# Reading a minibinder interface on a Bacteroidota antitoxin

The starting design was a helical minibinder of 66 residues that lay with its first two helices against the target, a putative toxin-antitoxin system antitoxin component of the TIGR02293 family from Bacteroidota. All structures and binding effects described here were computed, and none was measured.

Target sequence: MKSSYPSKENLDFVNDAPTMYYSGNAAIPLNDLTSIQKMQIIKNGISKSYLETLKKATSLDYDSLADALSVTRATLINKKGAQKFSDQISEKIVSLADLYSFGYEVFEDKENFNKWMFLPNQALGGLAPFDIIDNYYGKEEVRNLIGRIAYGVYS

Starting binder: LTKKEERMLRRRRRVYKKWTESELKYILKDFAETPDSSFSEADKAILEMARELYRRKRRERLARGE

Backbone model:
Amino acid sequence: MKSSYPSKENLDFVNDAPTMYYSGNAAIPLNDLTSIQKMQIIKNGISKSYLETLKKATSLDYDSLADALSVTRATLINKKGAQKFSDQISEKIVSLADLYSFGYEVFEDKENFNKWMFLPNQALGGLAPFDIIDNYYGKEEVRNLIGRIAYGVYS
Amino acid sequence: LTKKEERMLRRRRRVYKKWTESELKYILKDFAETPDSSFSEADKAILEMARELYRRKRRERLARGE
Repeated sequence: MKSSYPSKENLDFVNDAPTMYYSGNAAIPLNDLTSIQKMQIIKNGISKSYLETLKKATSLDYDSLADALSVTRATLINKKGAQKFSDQISEKIVSLADLYSFGYEVFEDKENFNKWMFLPNQALGGLAPFDIIDNYYGKEEVRNLIGRIAYGVYS
Repeated sequence: LTKKEERMLRRRRRVYKKWTESELKYILKDFAETPDSSFSEADKAILEMARELYRRKRRERLARGE
């Protein structure tokens, strides 16, 4: 009767690809995980090693990460290796990684998306997408912009 | 400039320093296609910074003989 118990999925990010996660044997984008799966990642806690991998993939410096995560630079730097961030900070890191995962999926060019995040954008009144992602509503607006690019590819 | 705008400009400069001449040229073309009357003080600062960085990258390329 073991089948009556829910199986615990072990969600690990792909080596050097922090916006990709193993789901079983398949590697899928973080953006394609369910909300429950993302909650499991957050509850497990995000390590400093994960953050450093995300920093490398996004080409962000610590000052930029601190701005995007609405935390101090010291908060990010004082953790080492496998040490884990609090639930609140882990959620912010996953939220940022989720946005980048979606952008990478749509652009199919990580470097191009990383740069697009810093291009002035007329839909944002001349601000760059990165300028407004330090809060939930700004991230949602940037996600909407990315979505419009995905649909506009065929027009 | 507000304190938030100054922090944004410092961040943007750190990022644009790493960009290629072509990428900086793209930003300058976008500004050239926008009416000057719609420029905020922050927009003017971004434009000036992007021009400086573009000219620096161009000088470096020409010095390499490329």

On binder helix 1, Arg7, Arg11, Arg12 and Arg14 faced the target's acidic Asp61, Asp67 and Asp131, while Val15, Tyr16 and the loop residue Trp19 gathered around target Phe118. Helix 2 ran past target Lys115, Leu119 and Pro120. Each variant was made from, and compared with, the best design so far, called the reference.

## Around target Phe118 and the loop that follows

Mutating binder isoleucine 27 to alanine made predicted affinity much lower. The isoleucine, on helix 2, had rested against target Leu119, and the alanine variant could not be placed reliably on the target. Trimming a branched hydrophobic side chain to a methyl group probably removed packing that helped seat the helix.

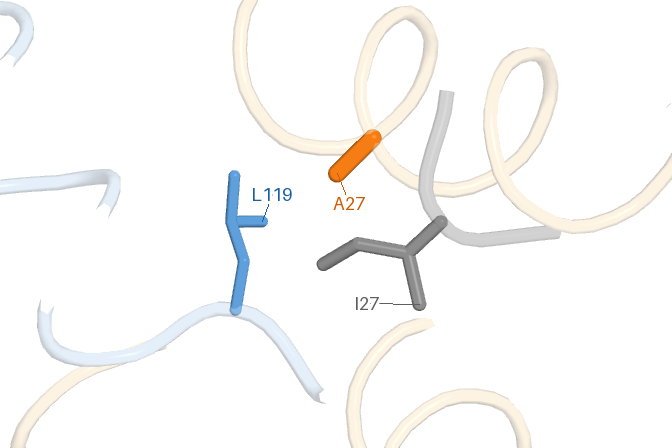
Binder isoleucine 27 to alanine beside target Leu119, with the old side chain gray, the new one orange and target residues blue. These views use one predicted model apiece and draw its polar contacts as dashes; only those that persist from model to model count as bonds in the text.

Aspartate 43 to glutamine, on binder helix 3, was computed to be favorable and became the reference. The aspartate had only grazed target Gly126, whereas glutamine hydrogen bonded to the backbone of Gly125 and lay against Gly126 and Leu127. Its longer reach and its amide, which can donate a hydrogen bond, plausibly suited this loop. Binder Arg11 and Arg14 also gained salt bridges to target Asp63, with Arg11 giving up its earlier packing.

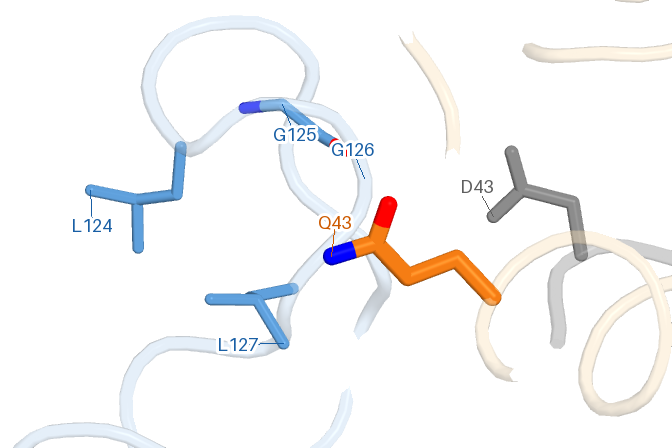
Binder aspartate 43 to glutamine, with target Leu124, Gly125, Gly126 and Leu127.

Predicted affinity fell sharply when binder tyrosine 16 was changed to alanine. This helix 1 tyrosine had both leaned on target Phe118 and hydrogen bonded to its backbone. Alanine has neither the ring nor the hydroxyl, which may be why no trustworthy bound arrangement emerged.

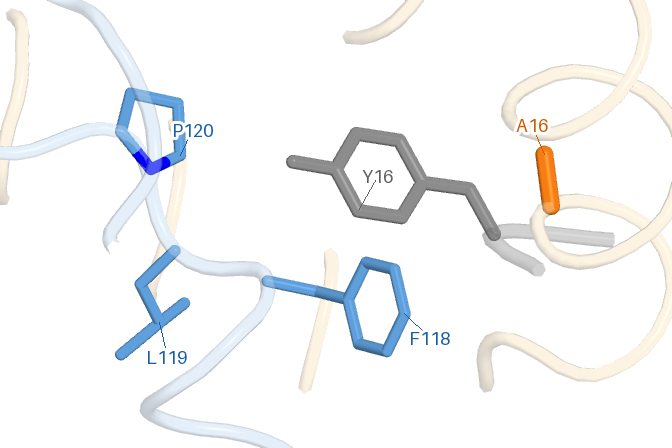
Binder tyrosine 16 to alanine, laid onto the earlier design's pose, with target Phe118, Leu119 and Pro120.

Tyrosine 26 to phenylalanine, on binder helix 2, left predicted affinity about the same, so the reference kept tyrosine. Either ring sat against target Leu119, suggesting that the hydroxyl mattered little here. A new backbone hydrogen bond from binder Asp30 to target Gln122 brought no evident benefit.

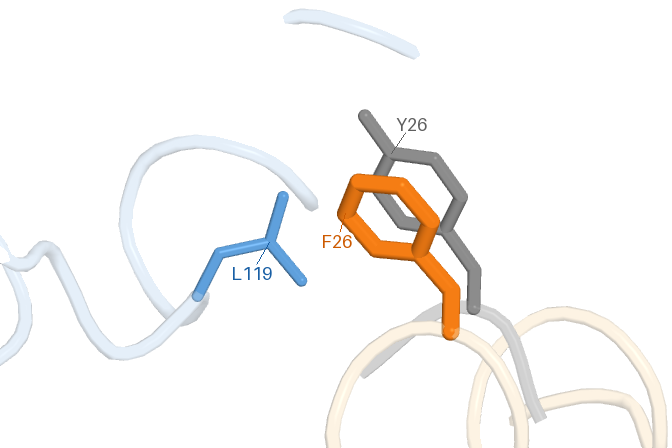
Binder tyrosine 26 to phenylalanine next to target Leu119.

One turn along that helix, aspartate 30 to glutamine gave higher predicted affinity and was carried forward. The aspartate had made only marginal contact with target Gln122, while glutamine settled against Pro120. Binder Glu33 gained a backbone hydrogen bond to Gln122 and Thr34 met target Gly125, although Phe31 lost contact with Gln122. A longer, neutral side chain seemed to fit this uncharged stretch better than a short carboxylate.

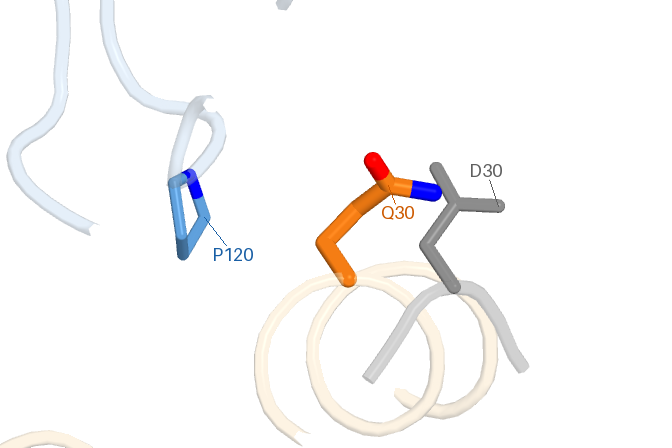
Binder aspartate 30 to glutamine beside target Pro120.

Changing binder glutamine 43 to glutamate was computed to be strongly unfavorable. The hydrogen bond to target Gly125 and the packing against Leu127 gave way to contact with Gly126 alone. Glutamate is nearly the same size as glutamine, but its carboxylate cannot donate to a backbone carbonyl and is costly to pull out of water, a likely source of the penalty. Binder Gln30 also lost target Pro120, and Arg11 lost Asp63.

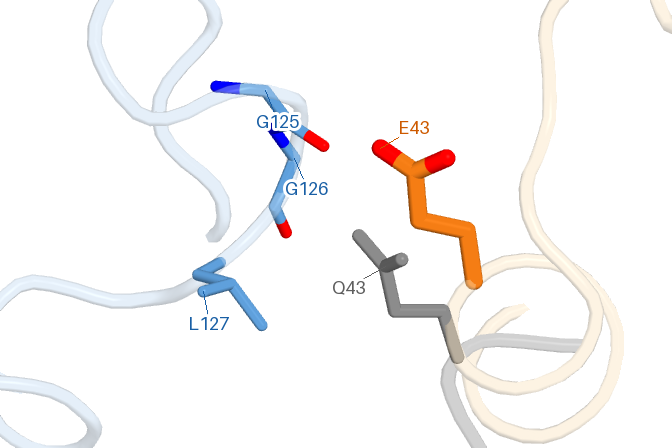
Binder glutamine 43 to glutamate, with target Gly125, Gly126 and Leu127.

## The contact faces of helices 1 and 2

With arginine 12 changed to lysine on binder helix 1, predicted affinity was far lower. Both residues formed a salt bridge with target Asp131, but only arginine also touched Phe118 in this comparison. Along the helix, binder Lys4, Arg7 and Met8 gained contacts with target Asp134, Asp67 and Asp131 respectively, while Arg11 left Asp63. Preserving the positive charge was evidently not enough.

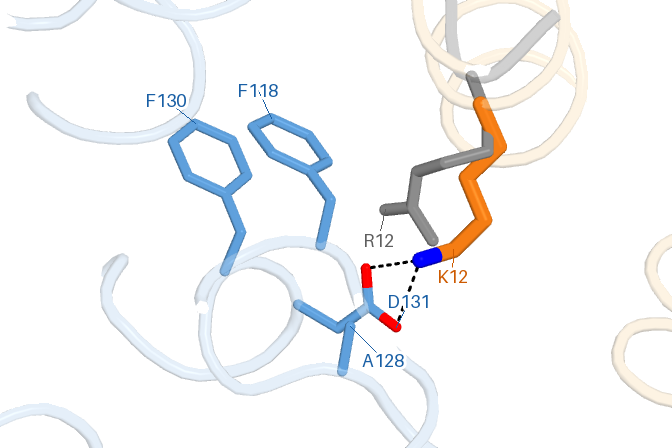
Binder arginine 12 to lysine among target Phe118, Ala128, Phe130 and Asp131.

Glutamate 33 to lysine, on binder helix 2, raised predicted affinity and joined the reference. The glutamate had engaged target Gln122 through a backbone hydrogen bond, which needs no particular side chain, and lysine packed against that same residue. The added packing, or the charge reversal opposite a site rich in aspartates, may have outweighed the loss of binder Arg11's salt bridge to target Asp63.

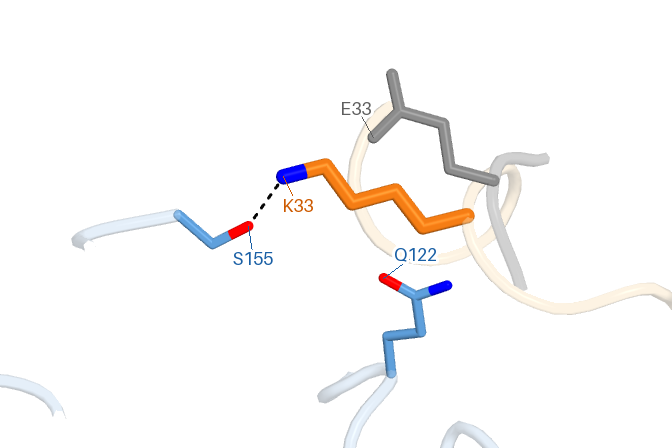
Binder glutamate 33 to lysine, with target Gln122 and Ser155.

Earlier in helix 2, glutamate 23 to leucine was computed to be highly unfavorable. The glutamate had lain alongside target Lys115 and paired with its charge. Leucine cannot form that salt bridge, and the variant had no dependable binding pose, suggesting that the charge pair helped anchor this end of the helix.

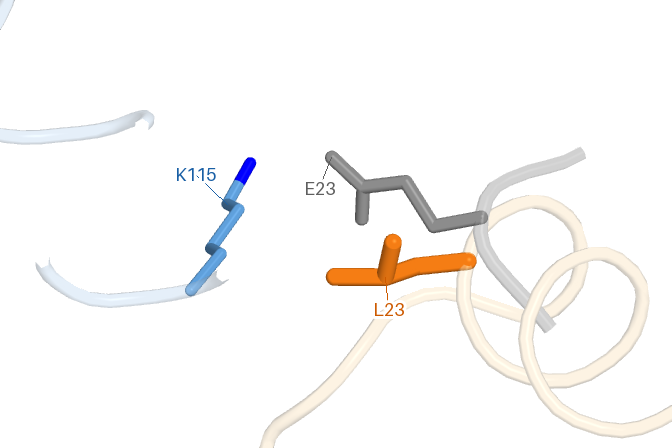
Binder glutamate 23 to leucine near target Lys115.

Binder tyrosine 16 to tryptophan lowered predicted affinity greatly. Tryptophan kept a hydrogen bond to the backbone of target Phe118 but lost the packing against that residue, and contacts along helix 1 shifted much as they had with Lys12. Taken with the alanine result, this suggested that the site needed tyrosine's particular geometry, which allowed bonding and packing at once.

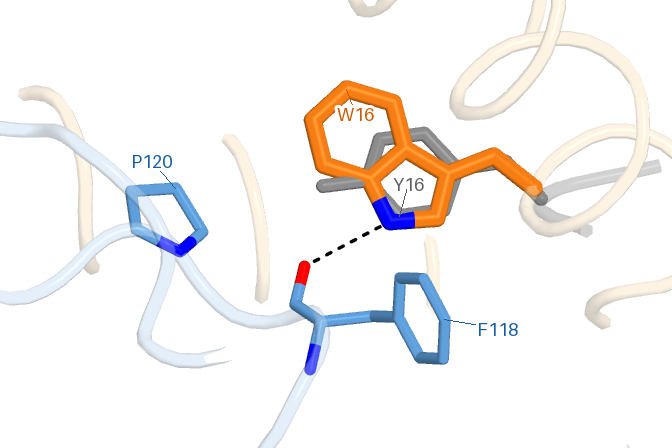
Binder tyrosine 16 to tryptophan beside target Phe118 and Pro120.

Binder arginine 12 to lysine, now in the reference carrying Lys33, again gave much lower predicted affinity. This time lysine retained both the salt bridge to target Asp131 and the contact with Phe118, so lost Phe118 packing could not account for both lysine results. Binder Lys4, Arg7 and Met8 made the same gains as before, and Arg11 lost contact with target Asp63. The contacts left the size of the penalty unexplained.

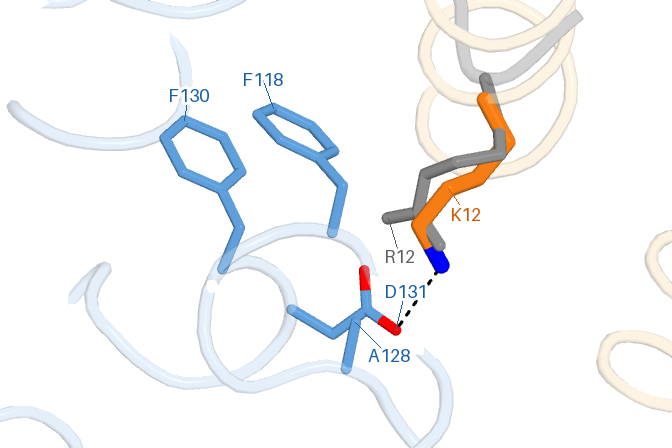
Binder arginine 12 to lysine, with target Phe118, Ala128, Phe130 and Asp131.

Arginine 12 to histidine was computed to be favorable, and this variant became the reference. Histidine hydrogen bonded to target Asp131 and nestled against it, replacing arginine's salt bridge and Phe118 contact. Binder Lys4 and Arg7 formed salt bridges to target Asp134 and Asp67, and Met8 touched Asp131, while Arg11 and Arg14 each lost an interaction with Asp63. Since the same gains had accompanied lysine, they could not by themselves explain the improvement. The compact ring may simply have fitted better against Asp131.

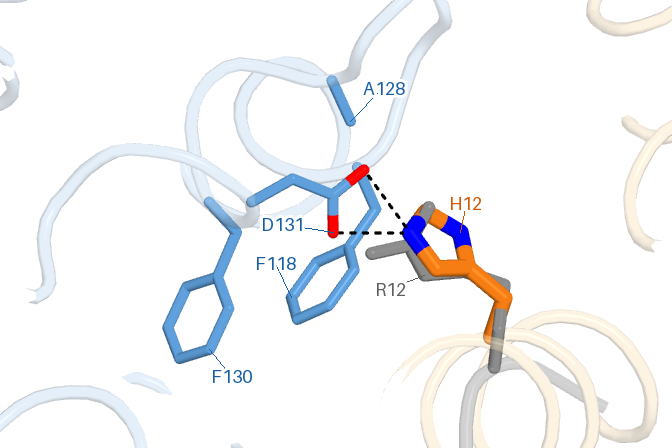
Binder arginine 12 to histidine among target Phe118, Ala128, Phe130 and Asp131.

## The target's glycine pair and acidic surface

Mutating binder glutamine 43 to threonine lowered predicted affinity. The short, branched side chain touched target Gly126 but lost the Gly125 hydrogen bond and the Leu127 packing, probably for lack of reach. Binder Gln30 and Lys33 also came away from target Pro120 and Gln122, and new packing by binder Met8, His12 and Ile27 did not compensate.

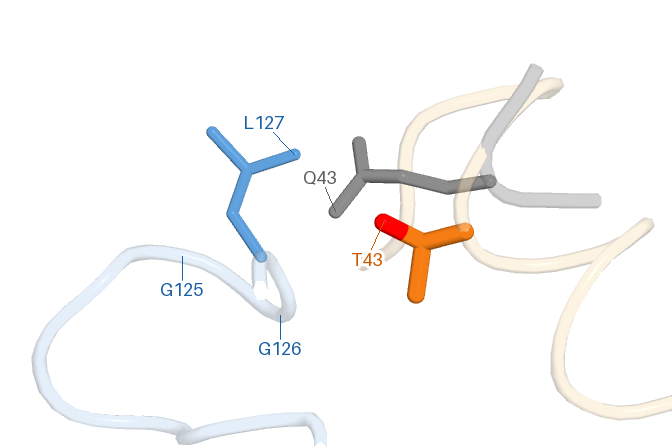
Binder glutamine 43 to threonine, with target Gly125, Gly126 and Leu127.

Arginine 14 to glutamate, on binder helix 1, was computed to be roughly neutral and was not adopted. Arginine had formed a salt bridge with target Asp61 and rested on Asp63, whereas glutamate hardly reached Asp61. Tolerance of a full charge reversal implied that this bridge contributed little, as is common for ion pairs exposed to water.

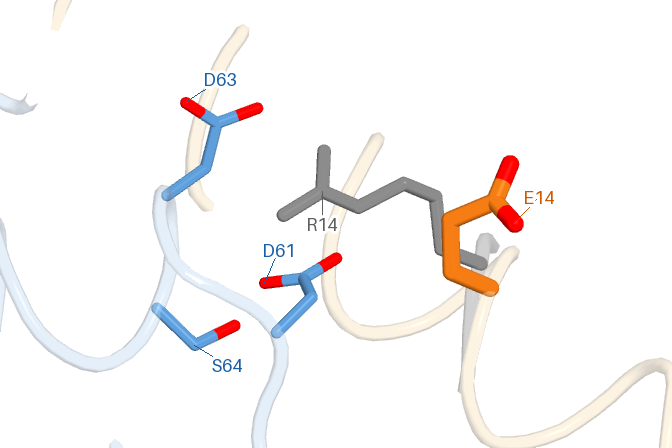
Binder arginine 14 to glutamate near target Asp61, Asp63 and Ser64.

Predicted affinity was essentially unchanged by methionine 8 to asparagine on the same helix, and methionine stayed. Packing against target Asp131 was exchanged for a hydrogen bond to it. Binder Arg11 traded its Asp131 salt bridge for one with target Asp63 and a hydrogen bond to Ser64, while His12 and Trp19 lost some packing. The gains and losses appeared to cancel.

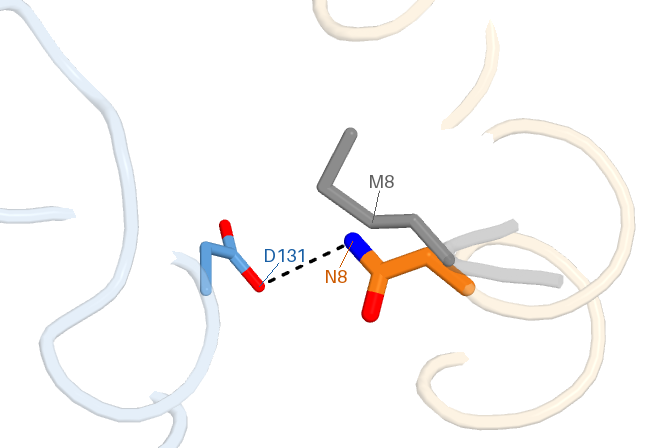
Binder methionine 8 to asparagine beside target Asp131.

Binder glutamine 43 to serine was computed to be unfavorable. Serine preserved the hydrogen bond to the target's Gly125 backbone, but lay against Gly126 instead of Leu127. Binder Lys33 lost target Gln122, and Phe31 replaced Thr34 against Gly126. The hydrogen bond alone therefore seemed insufficient: of the residues tried here, only glutamine also reached Leu127.

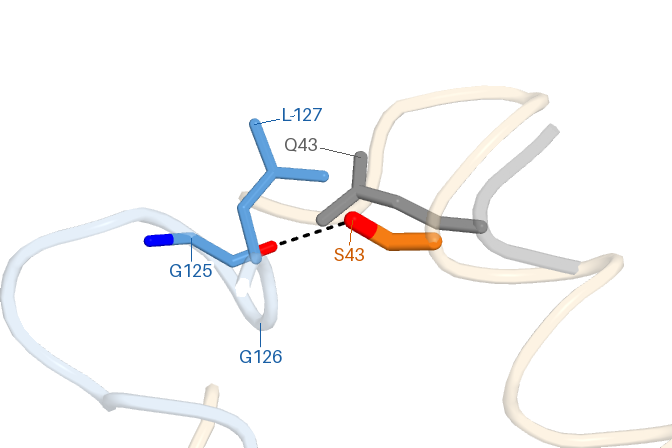
Binder glutamine 43 to serine, with target Gly125, Gly126 and Leu127.

## The interface as a whole

The best design combined aspartate 43 to glutamine, aspartate 30 to glutamine, glutamate 33 to lysine and arginine 12 to histidine. Its predicted affinity was far higher than that of the start, and its interface was modelled with confidence.

Final binder: LTKKEERMLRRHRRVYKKWTESELKYILKQFAKTPDSSFSEAQKAILEMARELYRRKRRERLARGE

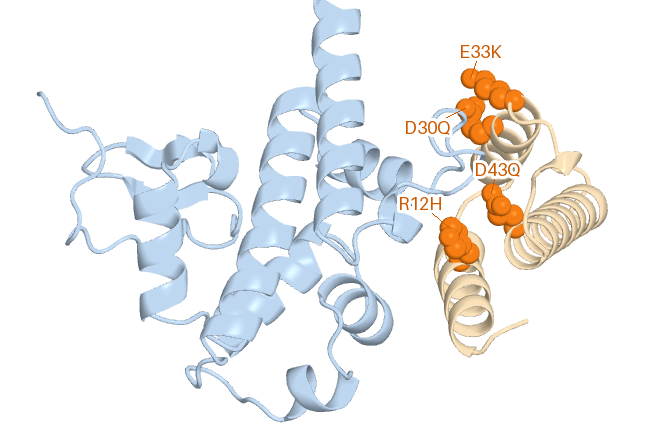
The whole final complex, with the target pale blue, the binder pale orange and side chains that differ from the start as orange spheres.

The predictions favored a binder anchored on the target's stretch from Lys115 to Pro120. That called for a carboxylate at binder position 23 opposite Lys115, tyrosine at 16 against Phe118, and hydrophobic bulk at 27 near Leu119 and Pro120. Binder Arg11, Val15, Trp19 and Phe31 also lined this region, though none was mutated. Along the target's following loop, the preferred binder residues were glutamine at 30, lysine at 33 and glutamine at 43, each in place of an acid. Opposite target Asp131, histidine was favored at position 12.

Binder positions 8, 14 and 26 each tolerated the one substitution tried. The predictions argued against alanine at 16 or 27, tryptophan at 16, leucine at 23, lysine at 12, and short or acidic side chains at 43.